Mutations in a minibinder designed against a Pseudomonas DUF600 family protein

The target was a DUF600 family protein from Pseudomonas, or possibly one domain of it. Its site comprised an exposed β-strand, neighbouring loops and part of a helix.

Target sequence: MSTDQGIYQGLGEILSAIAPQQAQWVSVEVELSPTGDHAKLFYDYQTEGSEPQWFVPEPARVDHDIRLLLIKLRAYFAGNNLFEQGKPWTRCMIKLDLQTGKFAADFKYE

Starting binder, 78 residues: MKKVRLVVVIPGAKNIKELEEFLKEKGASLKVEIPPDPDGEEEDYIRINIGPLEISDEKYDEFFKELDEVIEKIKAQQ

Predicted starting complex, target first:
Amino acid sequence: MSTDQGIYQGLGEILSAIAPQQAQWVSVEVELSPTGDHAKLFYDYQTEGSEPQWFVPEPARVDHDIRLLLIKLRAYFAGNNLFEQGKPWTRCMIKLDLQTGKFAADFKYE
Amino acid sequence: MKKVRLVVVIPGAKNIKELEEFLKEKGASLKVEIPPDPDGEEEDYIRINIGPLEISDEKYDEFFKELDEVIEKIKAQQ
Repeated sequence: MSTDQGIYQGLGEILSAIAPQQAQWVSVEVELSPTGDHAKLFYDYQTEGSEPQWFVPEPARVDHDIRLLLIKLRAYFAGNNLFEQGKPWTRCMIKLDLQTGKFAADFKYE
Repeated sequence: MKKVRLVVVIPGAKNIKELEEFLKEKGASLKVEIPPDPDGEEEDYIRINIGPLEISDEKYDEFFKELDEVIEKIKAQQ
């Protein structure tokens, strides 16, 4: 019983859809405001033989969709006492490995 | 030197002049987009594409602190 499974699936689907051509992986790091009413998003990807590069995805609504999913995820953490030391995370790094399909999320607490 | 390149999303922002002035003073480019209402359940939101801008390591934290202050001012005016 986990309501966060749909959140991670949604995030992975968004990352898959926005990934630049030939990307080996795609990521977004999101700094989510305390109330979730705004966010900073840093998108990156890497193709074989190149250094990681930033990008700005299309369509622009994906920024909004990611923010909403992370609001839900942070609420899930709060409702299930998953925060480290009872303190909400402020950043989430989400990465999809397009070669393996593996999805990862890392959280930073201040 | 650090490179600043990010997207900021702010639902309900109506007057971003102060943010535009801040970014221009710092030498950062910006592009503002107002996507169609995604669900009909939320206010319009603005995607702000910031950068690229190269900032010295010592001014990197200051830049983001100032950016946060400007964003809070914009939100308080709504």

All structures were predicted, and the effect of each mutation was judged from the modelled interface rather than measured. Each variant was made from the parent, meaning the best design up to that point, and all mutations were in the binder. Initially, the binder's second strand paired with the target's strand, flanked by contacts from its fourth strand and second helix.

Tyr45Ser removed a fourth-strand ring that lay against target Arg61 and His64. The variant was about as likely to bind as the parent, by the model, and was not kept. Serine formed a hydrogen bond to His64, which may have offset the lost packing.

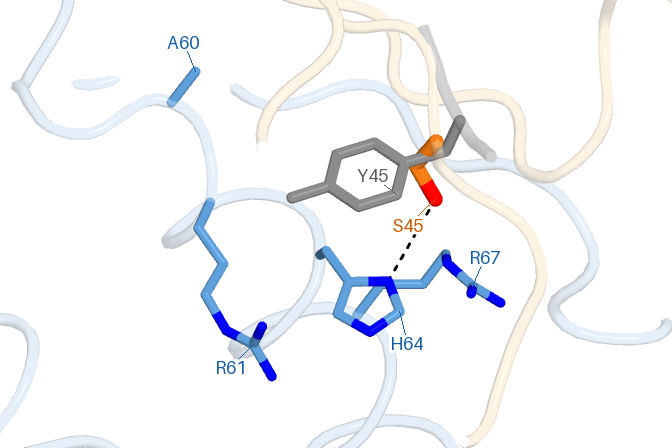
Tyr45Ser near target Arg61 and His64, with the old side chain in gray, the new one in orange and target residues in blue. Only one of the repeated predictions is pictured each time, with dashes for its possible hydrogen bonds; the text goes by what most predictions agree on, which may be fewer bonds.

Arg47Val/Phe64Trp altered both flanks. Arg47, on the fourth strand, formed a salt bridge with target Asp63, hydrogen-bonded to the backbone of Pro57 and touched Ala60; Phe64, on the second helix, rested on target Lys40 and Phe42. A much weaker binder was expected. Tryptophan kept the same partners, whereas valine retained only Ala60, and binder Val7 and Val9 lost some packing. The missing polar bonds were a plausible cause, although the larger ring could have contributed.

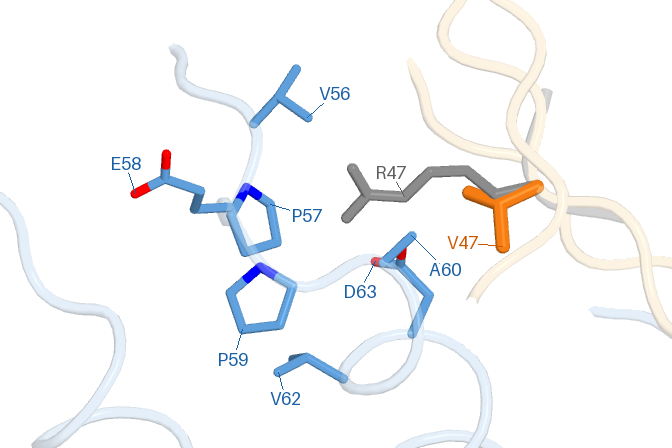
Arg47Val with target Pro57, Ala60 and Asp63.

Arg47Ala shortened the same arginine, with no accompanying mutation. By the model, binding became less likely. Alanine scarcely reached target Ala60 and Asp63, suggesting that the salt bridge and the hydrogen bond to Pro57 had helped to hold this flank.

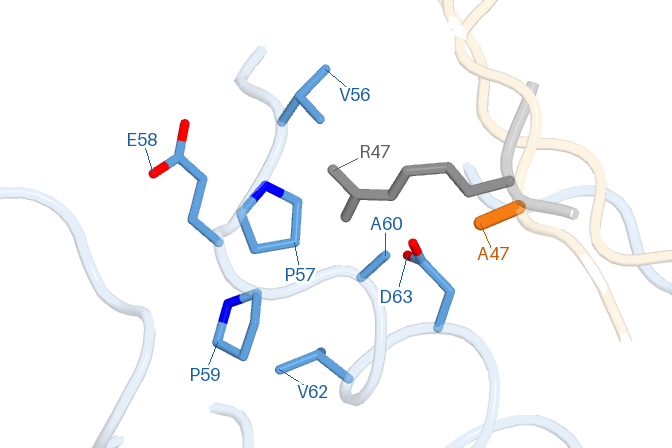
Arg47Ala beside target Pro57, Ala60 and Asp63.

Pro11Ala replaced a second-strand proline that touched target Arg67. This variant was expected to be a stronger binder and became the parent. Ala11 lay against target Asp37 and formed a backbone hydrogen bond with it, while binder Val9 picked up the contact with Arg67. Unlike proline, alanine has an amide hydrogen and readily adopts strand geometry, so it probably allowed the strand pairing to extend.

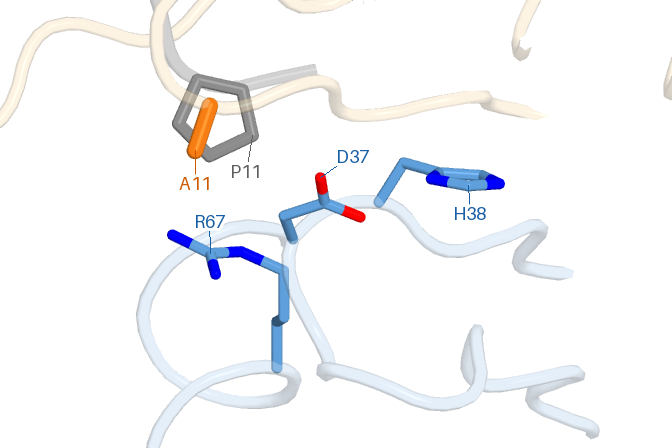
Pro11Ala with target Asp37, His38 and Arg67.

Arg5Glu/Leu6His changed a loop residue lying on target Trp54 and a strand residue lying on target Lys40 and Phe42. The model made this variant far less likely to bind. Both positions kept their partners, and Glu5 added a backbone hydrogen bond to Trp54, so the contacts did not explain the result. Charge reversal beside tryptophan or a more polar group against phenylalanine might have been costly.

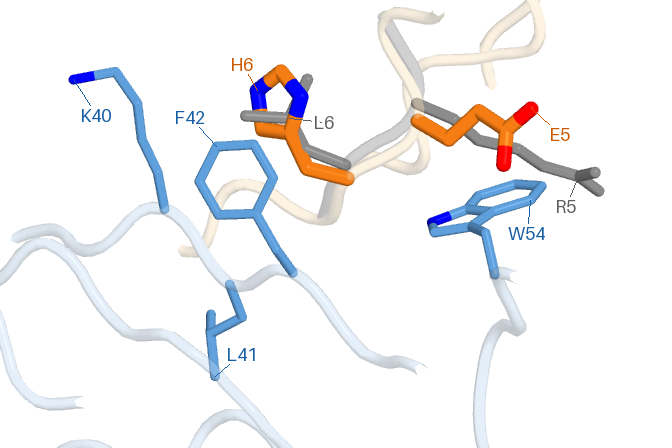
Arg5Glu/Leu6His with target Lys40, Phe42 and Trp54.

Tyr45Phe removed the hydroxyl from a ring that touched target His64 in this parent. Expected binding was essentially unchanged, and tyrosine stayed. Phenylalanine contacted target Arg61 and His64, implying that the hydroxyl added little.

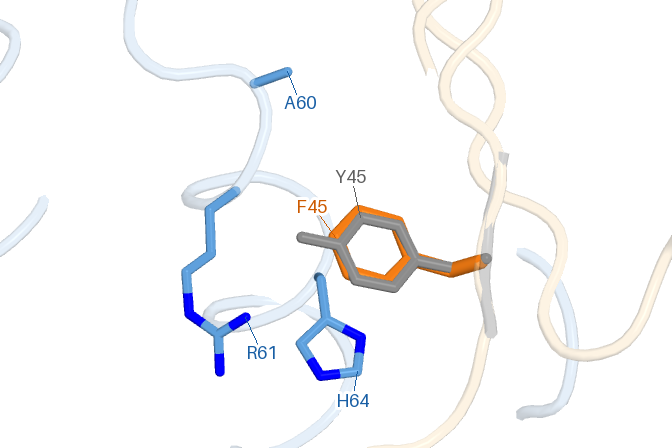
Tyr45Phe with target Ala60, Arg61 and His64.

Arg5Pro/Arg47Ala replaced the arginine on target Trp54 and the one bonded to target Pro57 and Asp63. The result was expected to be a much weaker binder. Pro5 still touched Trp54, but Ala47 made neither polar bond, and binder Leu6 lost contact with target Lys40. The drop exceeded that for Arg47Ala alone, hinting at an added cost from proline, although the parents differed.

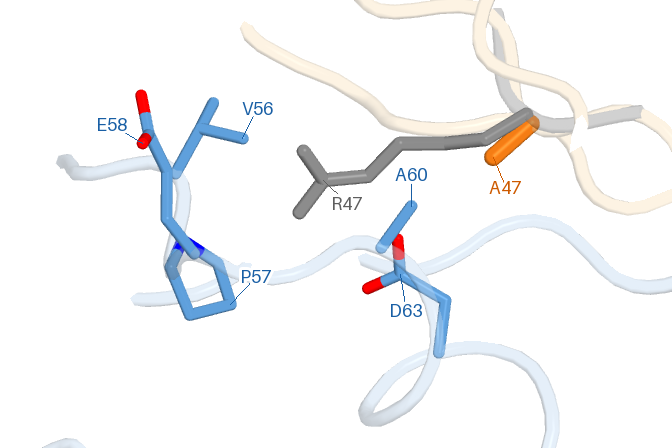
Arg47Ala near target Pro57, Ala60 and Asp63.

Ile74Val trimmed a second-helix residue that had no consistent contact with the target. The model found binding neither more nor less likely, and the parent was retained. Valine also stayed clear of the target, consistent with the neutral result.

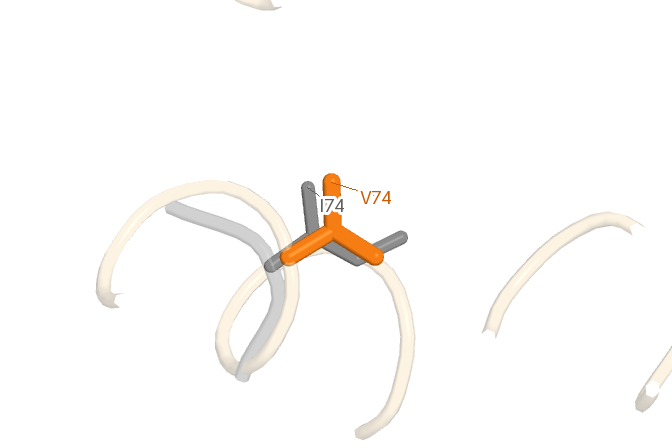
Ile74Val, with no target residue near enough to be drawn.

Arg47Phe/Leu67Asp changed the partner of target Asp63 and a second-helix leucine resting on target Lys40. Binding was far less likely, by the model. The binder adopted a different pose, with Phe47 against target His64 and Asp67 lacking any stable target contact. Losing the arginine's bonds, placing a charge at a hydrophobic position, or both could have displaced it.

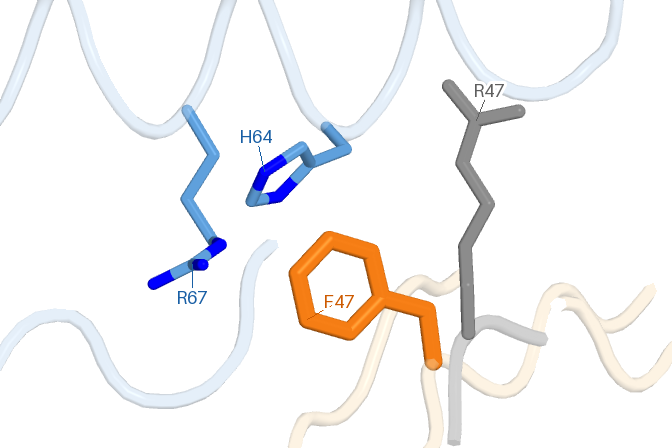
Arg47Phe with target His64 and Arg67, the old binder superimposed on the new pose.

Ile71Ser put a small polar residue where the second helix leaned on target His38. A weaker binder was expected. Serine only grazed the histidine, and binder Val9 lost contact with target Arg67. Covering the His38 ring appeared to need a larger nonpolar side chain.

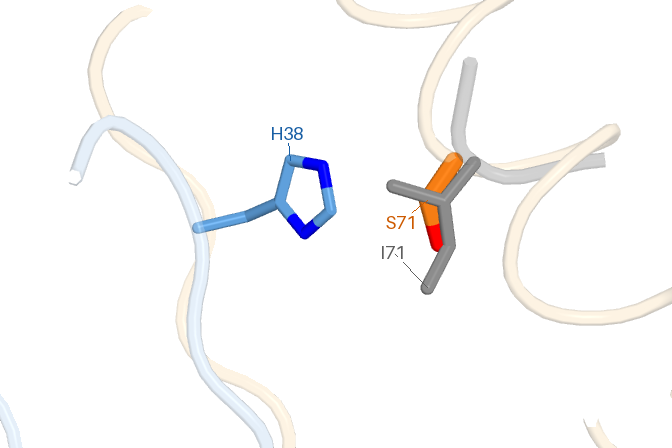
Ile71Ser beside target His38.

Arg47Lys exchanged the basic residue facing target Pro57, Ala60 and Asp63 for another. The variant was expected to bind about as well as the parent and was not adopted. Lysine reproduced both the salt bridge and the hydrogen bond to the target backbone, suggesting that reach and positive charge mattered more than arginine itself.

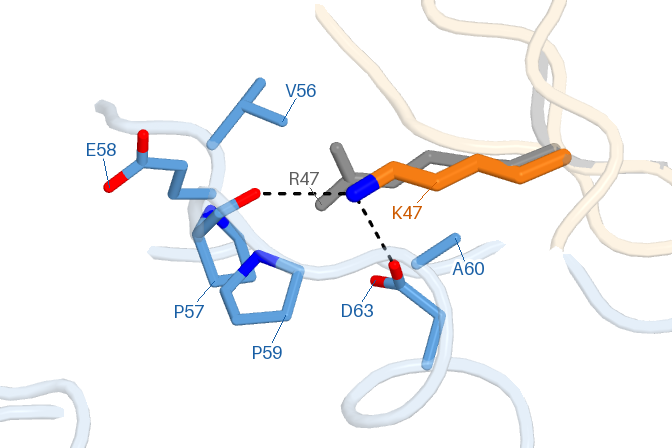
Arg47Lys with target Pro57, Ala60 and Asp63.

Gly40Pro/Ile74Val changed a loop residue and a helix residue, neither in steady contact with the target. By the model, this variant was more likely to bind, and both mutations were carried forward. Neither new residue engaged the target, and the contact changes elsewhere offered no explanation. Because Ile74Val alone had been neutral in the same parent, Gly40Pro was the likelier contributor, perhaps by stiffening its loop.

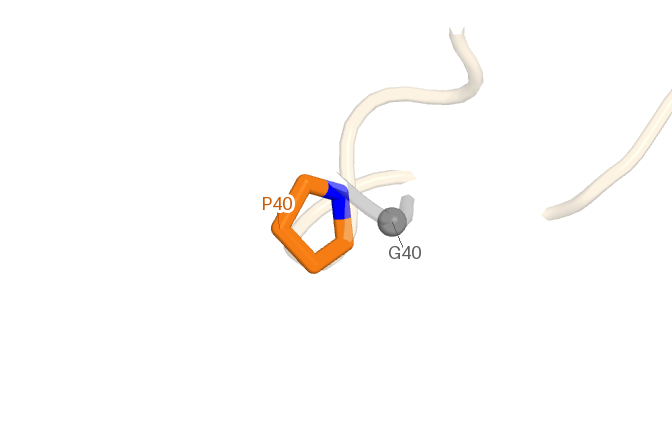
Gly40Pro, with no target residue close enough to be shown.

Ile16Val/Asn49Thr combined a loop position away from the interface with a fourth-strand position touching target Val56. It was expected to be a stronger binder and became the parent. Val16 remained out of contact and Thr49 still met Val56, so no new partner accounted for the gain. Threonine favors strands and offers a methyl group to a nonpolar neighbour, but its effect was not separated from that of Ile16Val.

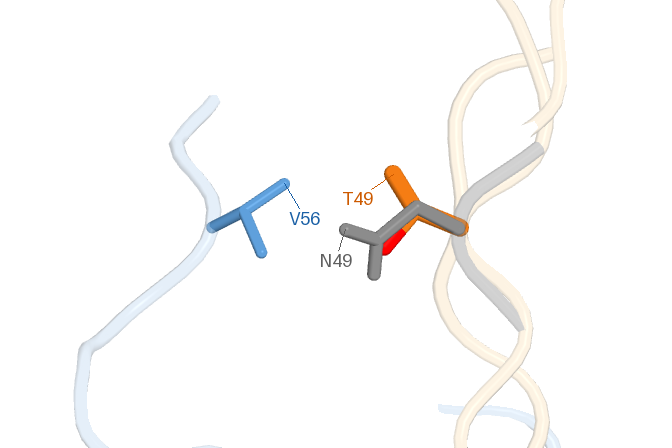
Asn49Thr beside target Val56.

Arg5Tyr/Arg47Pro replaced the arginines that contacted target Trp54 and target Pro57, Ala60 and Asp63, respectively. The model rated binding much less likely. Tyr5 spread across target Trp54, Phe55 and Val56, while Pro47 kept only Ala60. Any benefit from the broader contact was presumably outweighed by the lost polar bonds or by strain from a proline within a strand.

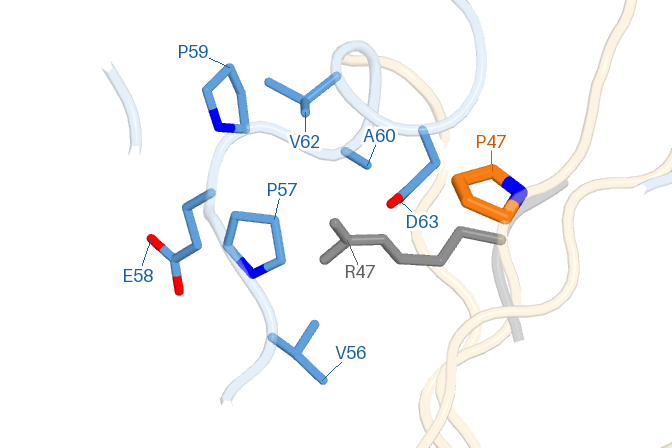
Arg47Pro with target Pro57, Ala60 and Asp63.

Pro38Glu/Tyr45Phe altered a loop proline without a regular target partner and the ring on target Arg61 and His64. The modelled likelihood of binding hardly moved, and the parent stood. Glu38 found no lasting partner and Phe45 preserved the ring's contacts, which probably explained the tolerance.

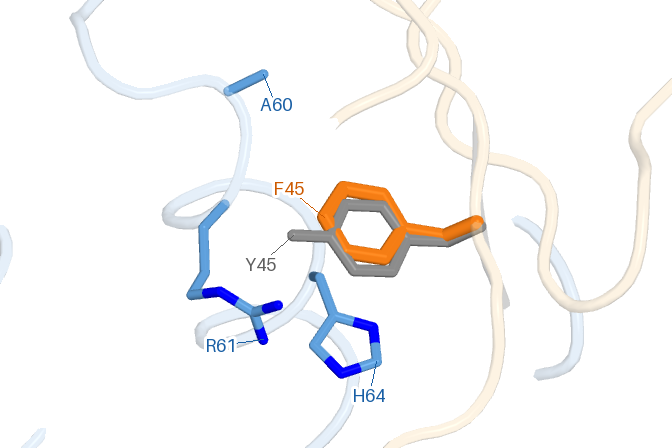
Tyr45Phe near target Ala60, Arg61 and His64.

Asp44Pro/Tyr45Phe paired the same ring substitution with a change at the adjacent loop residue, which made no persistent target contact. The variant was expected to be neither a stronger nor a weaker binder and was set aside. Pro44 stayed off the target and Phe45 kept both partners. A salt bridge between binder Glu43 and target Arg67 disappeared, suggesting that it was dispensable.

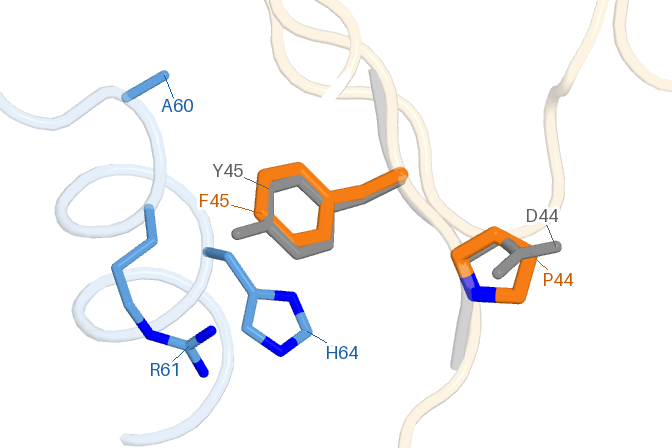
Asp44Pro/Tyr45Phe with target Ala60, Arg61 and His64.

The best design overall carried Pro11Ala/Ile16Val/Gly40Pro/Asn49Thr/Ile74Val. It was far more likely to bind than the starting design, by the model, and its interface was predicted with confidence.

Final binder: MKKVRLVVVIAGAKNVKELEEFLKEKGASLKVEIPPDPDPEEEDYIRITIGPLEISDEKYDEFFKELDEVIEKVKAQQ

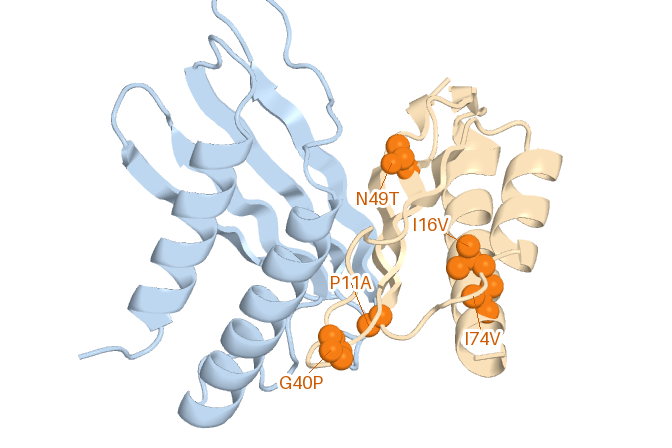
The final complex, with the target in pale blue, the binder in pale orange and side chains that differ from the start as orange spheres.

Taken together, the predictions favored a binder strand paired with target Leu41, Ala39 and Asp37 through the backbones of Val7, Val9 and Ala11, with alanine preferred to proline at position 11. They also favored a long, positive side chain, arginine or lysine, at binder position 47 to reach target Asp63 and the Pro57 backbone, and nonpolar bulk at position 71 against target His38. Hydrophobic binder residues Leu6, Phe64 and Leu67 covered the patch formed by target Lys40 and Phe42, and Arg5 lay on target Trp54; variants altering these fared poorly, although each carried a second mutation. Binder position 45 accepted tyrosine, phenylalanine or serine, while Pro40 and Thr49 each belonged to a favorable pair. The changes to avoid, by the model, were chiefly an uncharged residue at position 47 and a small polar one at position 71, and less certainly polar residues against the target's Lys40 and Phe42 patch.